Shaping a Minibinder for a Phage VRR-NUC Protein

The surface covered by our binder was a patchwork of helix, strand and loop, with aromatic rings and methionines lying among charged side chains. It belonged to a VRR-NUC domain-containing protein from unclassified Caudoviricetes.

The target sequence was: MPKLNNHRQEPLESTIQNRLIKILEQQGWYVQKTEGRSRNGFPDVTAVDTLGNVWFIELKRTVGKPSPDQCRELKALAEHNANVMLLYGMKAVDTMLFYKNWVDMTNVYHDILIVDSEGRMKWTKEI

We began with this helical minibinder: QLNLTDEEREMRINFLTVRFQGLVRGGEAARRYLGEAVADHPVLLEMARRGDDDEEEIEAYLSKLSAEELEALIDRLSAAARKAKAQ

All structures here were computed, and each mutation's effect was inferred from how a prediction rated the interface, without any measurement. Each mutant was made from the best design so far, the parent sequence, and compared with it. Mutations were always in the binder, which had 87 residues, so any higher number belongs to the target.

The first mutant had glutamine in place of Asn14 and lysine in place of Arg19, both in helix 1. Asn14 had touched the target's Arg120 and Met121, hydrogen bonding to the latter's backbone, while Arg19 lay against Met105. The pair was predicted to weaken binding. Lys19 added a bond to the Asp104 backbone, and Gln14 kept its hydrogen bond but stopped packing against Met121, perhaps because it was too long.

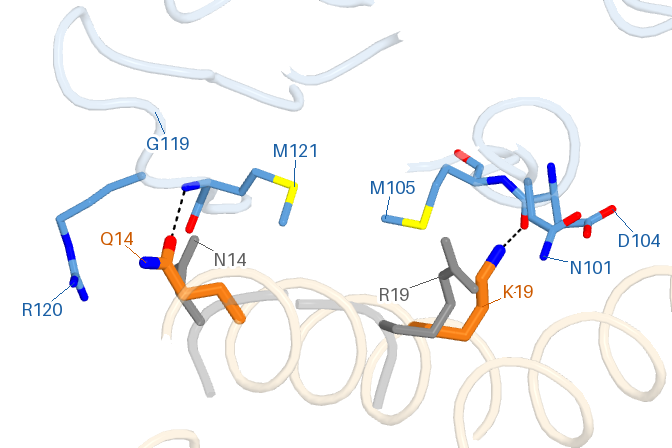
Glutamine in place of Asn14 and lysine in place of Arg19, old side chains gray and new orange, with target Asp104, Met105, Arg120 and Met121 in blue. Each close-up shows one of several predicted models, with close polar atoms joined by dashes; some don't hold up in repeat predictions, and the text doesn't count them.

Next came asparagine in place of Leu23, which had no lasting contact, and leucine in place of Arg25, which formed a salt bridge with Asp111. The prediction came out level, and the parent sequence stayed. The new residues only grazed Thr106, Val108 and Tyr109, suggesting the bridge was dispensable.

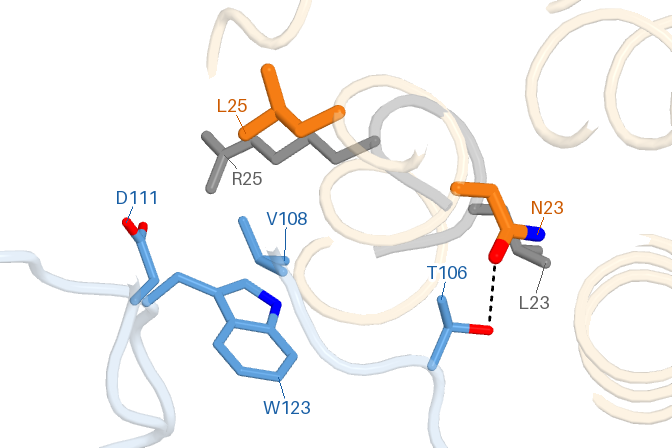
Asparagine in place of Leu23 and leucine in place of Arg25, with target Thr106, Val108 and Asp111.

Another mutant carried arginine in place of Glu10 and glutamine in place of Val18. Glu10 had brushed Arg120; Val18 rested on Met121 and Trp123, its backbone hydrogen bonded to the tryptophan. Predicted binding was essentially unchanged, and neither mutation was kept. The binder shifted, with Arg10 free and Gln18 along Met121, Lys122 and Trp123, a movement that may have accommodated the longer side chain.

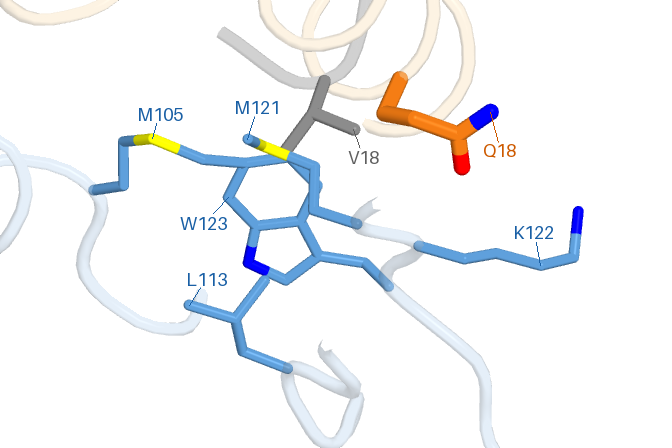
Glutamine in place of Val18, with target Met121, Lys122 and Trp123.

Threonine in place of Val18, at that same Met121 and Trp123 patch, came with leucine in place of Gly26, which had no partner. This mutant came out behind in the prediction. Thr18 kept both neighbors and bonded to the Met121 backbone, while Leu26 reached Val108 and Tyr109, so the contacts offered no clear explanation.

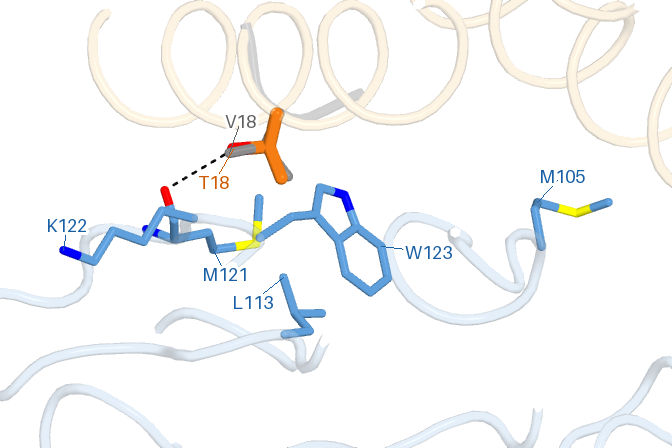
Threonine in place of Val18, with target Met121 and Trp123.

Earlier in helix 1 came tyrosine in place of Met11 and tyrosine in place of Arg12. Both old residues had leaned on Phe98, and the Met11 backbone bonded to Tyr99. The pair was predicted to strengthen binding, and this became the parent sequence. Tyr12 stayed on Phe98, while Tyr11 spread across Thr95, Phe98, Tyr99, Gly119 and Arg120 and hydrogen bonded to the Glu118 backbone. A broad ring with a polar tip plausibly suited that site, though neither tyrosine was tested alone.

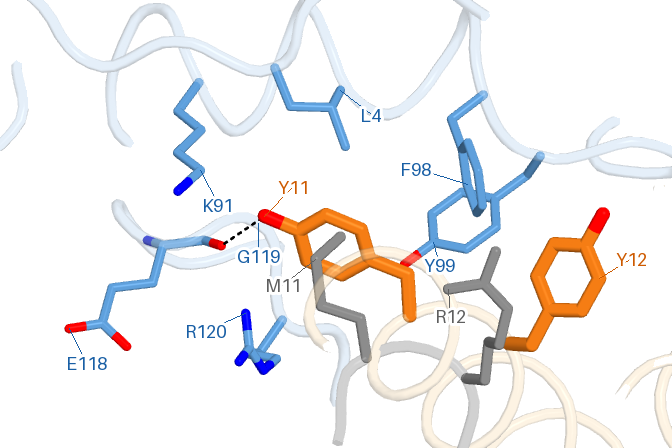
Tyrosines in place of Met11 and Arg12, with target Phe98, Tyr99 and Glu118.

The following mutant had tryptophan in place of Asn14, the partner of the Met121 backbone, and isoleucine in place of Arg82, which made a salt bridge from helix 5 to Asp104. It came out far behind in the prediction, with no reliable placement on the target. Crowding at position 14 or the lost charge pair could have been responsible.

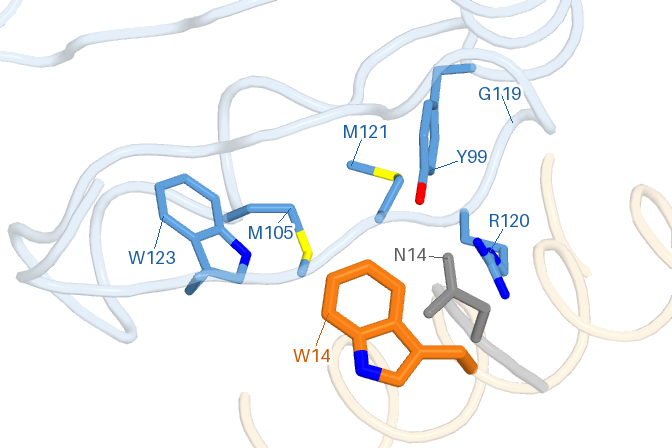
Tryptophan in place of Asn14, with target Tyr99, Arg120 and Met121.

Then came aspartate in place of Val18, by now nestled among Met105, Met121 and Trp123, and leucine in place of Ala81, which skimmed Asp104. These were predicted to diminish binding greatly. The binder's position became uncertain, leaving no contacts to inspect, but burying a charge among hydrophobic groups was a likely cost.

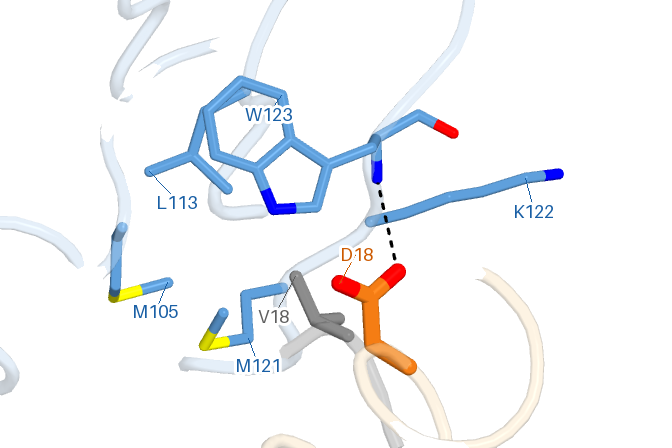
Aspartate in place of Val18, with target Met105, Met121 and Trp123.

Serine in place of Gln1, at the binder's free end, accompanied glutamine in place of Arg19, which had touched Asp104 and Met105 and bonded to the Asp104 backbone. This mutant came out ahead in the prediction and became the parent sequence. Ser1 stayed free and Gln19 kept only Met105, while the binder's Glu59 gained a salt bridge to Arg120. The benefit may therefore have been indirect.

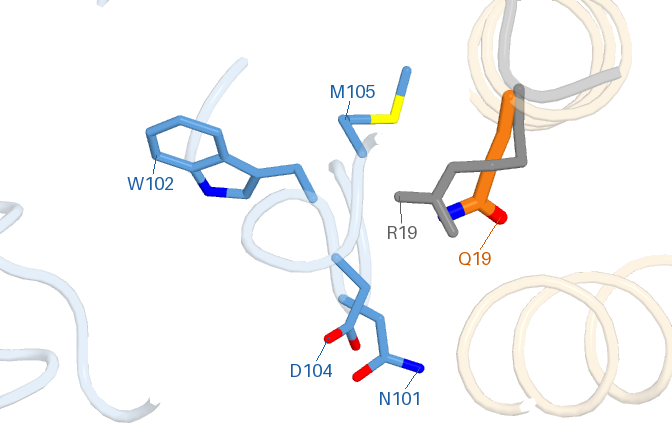
Glutamine in place of Arg19, with target Asp104 and Met105.

The next pair was valine in place of Tyr11 and glutamine in place of Glu71. Tyr11 had contacted Thr95, Tyr99, Gly119 and the Glu118 backbone, and Glu71 paired with Lys100. The mutations were predicted to weaken binding. Val11 touched Phe98 and Tyr99 but missed Glu118, and Lys100 lost its bridges to both Glu71 and the binder's Asp75. Either loss could have mattered.

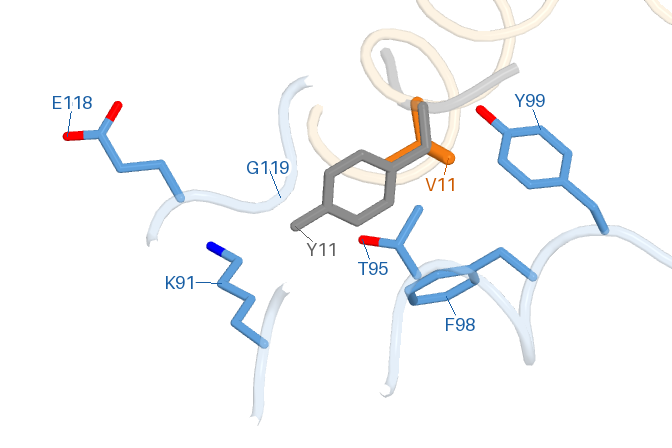
Valine in place of Tyr11, with target Phe98, Tyr99 and Glu118.

Serine in place of Leu23, still without a partner, was combined with arginine in place of Ser78, which hydrogen bonded to Asn101 and touched Asp104. The prediction put this mutant behind. Ser23 grazed Thr106, and Arg78 bonded to the Asn101 backbone, but the binder's Phe15 and Ile74 lost Asn101 and its Glu59 lost Arg120. The bulky arginine may have nudged the helices out of position.

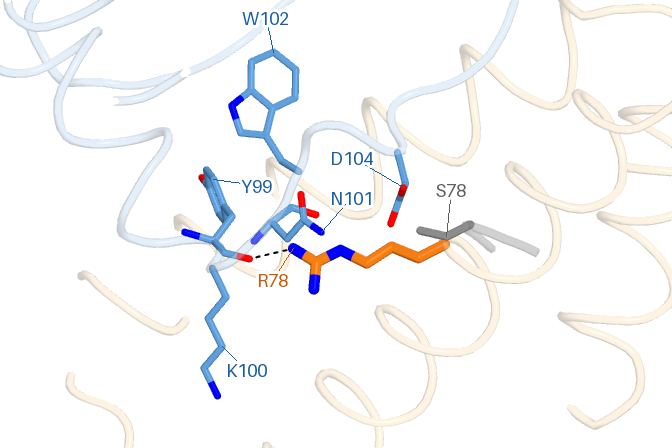
Arginine in place of Ser78, with target Asn101 and Asp104.

Adjacent mutations followed: aspartate in place of Asn14 and tryptophan in place of Phe15. Asn14 had bonded to Tyr99 and the Met121 backbone, while Phe15 sat among Tyr99, Asn101, Trp102 and Met105. Binding was predicted to weaken sharply. Trp15 kept those neighbors, whereas Asp14 traded its hydrogen bonds for a salt bridge to Arg120. That hinted at a need for the amide, which can donate hydrogen bonds, although the larger ring might also have hurt.

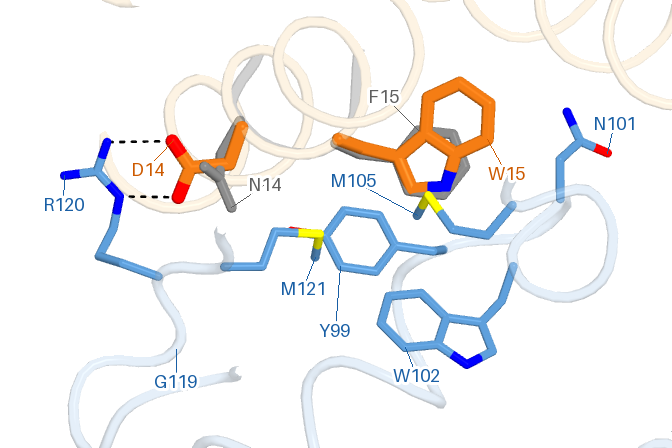
Aspartate in place of Asn14 and tryptophan in place of Phe15, with target Tyr99, Trp102, Arg120 and Met121.

Phenylalanine in place of Tyr11 and alanine in place of Ser78 removed the hydroxyls from residues bonded to Glu118 and Asn101, respectively. Together they were predicted to diminish binding. Phe11 still packed widely, reaching Trp102 and Met121, and Ala78 touched Asp104, but both hydrogen bonds were gone. Packing alone apparently did not compensate.

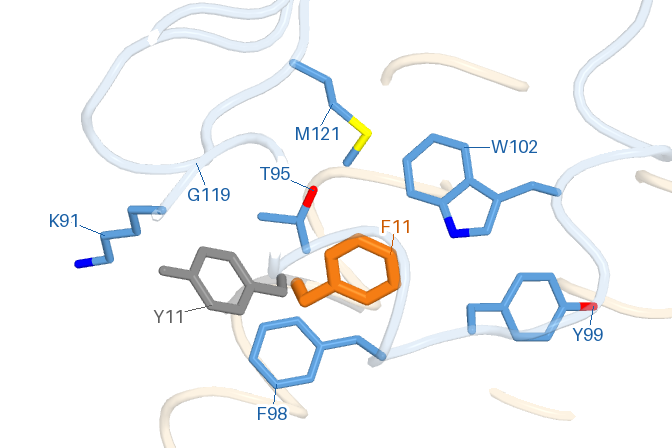
Phenylalanine in place of Tyr11, with target Phe98, Tyr99, Trp102 and Met121.

Another mutant put arginine in place of Phe15, beside Tyr99 and Trp102, and asparagine in place of Gln21, which scarcely reached Trp123. It fell far behind in the prediction. Arg15 bonded to the Lys100 and Asn101 backbones but left Tyr99, and Asn21 had no lasting contact. A charge probably fitted poorly in this largely hydrophobic site.

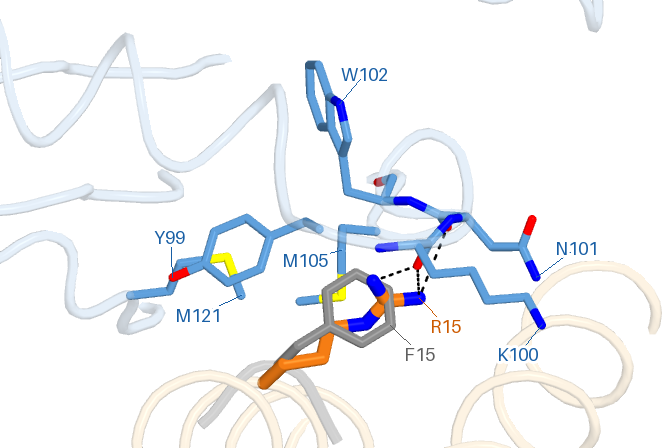
Arginine in place of Phe15, with target Tyr99, Lys100, Asn101 and Trp102.

Helix 4 received valine in place of Glu55, which brushed Arg120 and Lys122, and isoleucine in place of Glu59, the salt bridge partner of Arg120. The pair was predicted to weaken binding substantially. Neither new residue held on to the target, suggesting that this basic patch favored acidic partners.

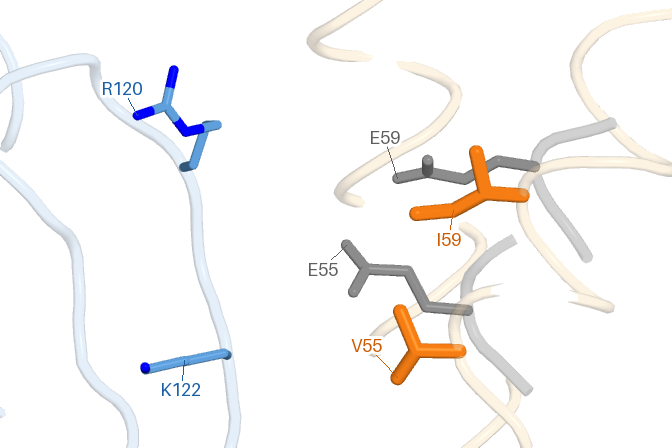
Valine in place of Glu55 and isoleucine in place of Glu59, with target Arg120 and Lys122.

Threonine in place of the unengaged Leu23 came with histidine in place of Lys85, which touched Thr106 and bonded to the Val103 and Met105 backbones. This mutant came out behind in the prediction. Thr23 stayed free, and His85 touched only the target's Leu51, probably lacking lysine's reach to those backbone groups.

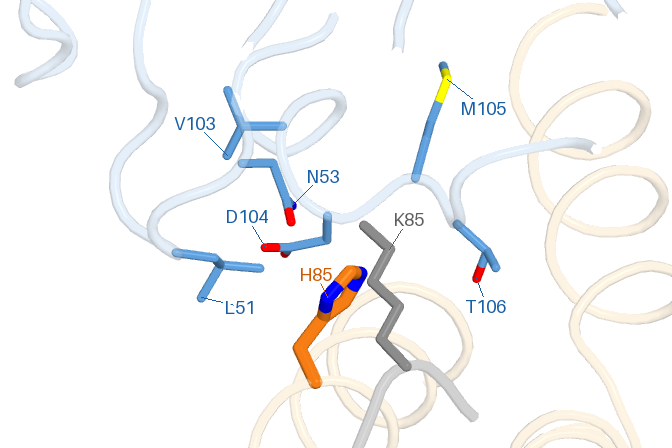
Histidine in place of Lys85, with target Leu51, Val103 and Met105.

Histidine in place of Tyr11 and alanine in place of Ser78 again changed the partners of Glu118 and Asn101. They were predicted to diminish binding. His11 touched Phe98, Tyr99 and Gly119 without bonding to Glu118, and Ala78 touched Asn101 without bonding to it. Both side chains may have been too short or lacked the needed hydroxyl.

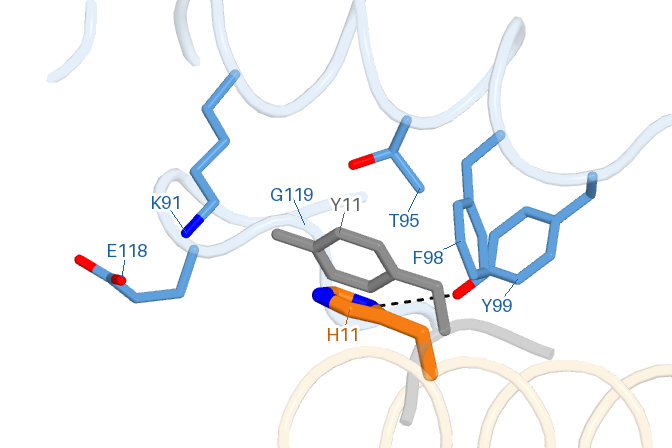
Histidine in place of Tyr11, with target Phe98, Tyr99, Glu118 and Gly119.

The best design carried Ser1, Tyr11, Tyr12 and Gln19, and came out far ahead of the start, with a confidently predicted interface. Its sequence was: SLNLTDEEREYYINFLTVQFQGLVRGGEAARRYLGEAVADHPVLLEMARRGDDDEEEIEAYLSKLSAEELEALIDRLSAAARKAKAQ

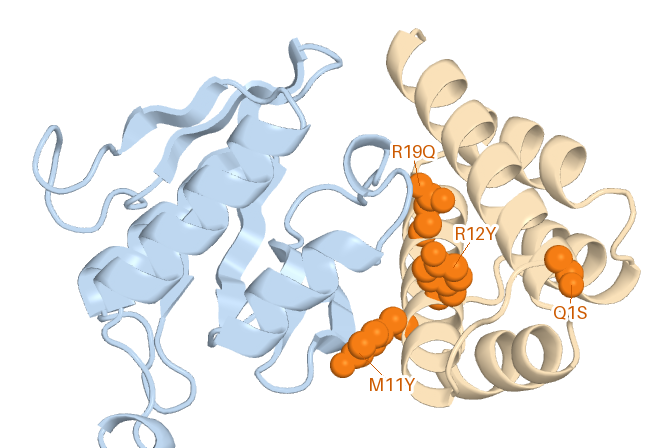
The final complex, target pale blue and binder pale orange, with side chains that differ from the start as orange spheres.

So what did this target want? Mutations came in pairs, so preferences at single positions remain inferences. On helix 1, the predictions favored tyrosine at 11 reaching the Glu118 backbone, tyrosine at 12 against Phe98, a short amide at 14, phenylalanine at 15, an uncharged residue such as valine at 18, and glutamine at 19. Around that core, they favored glutamates on helix 4 near Arg120 and, on helix 5, acids facing Lys100, a small hydroxyl at 78, arginine at 82 and lysine at 85. They disfavored charge at 14, 15 or 18, extra bulk at 14 or 78, and giving up hydrogen bonds to the target's backbone for packing alone.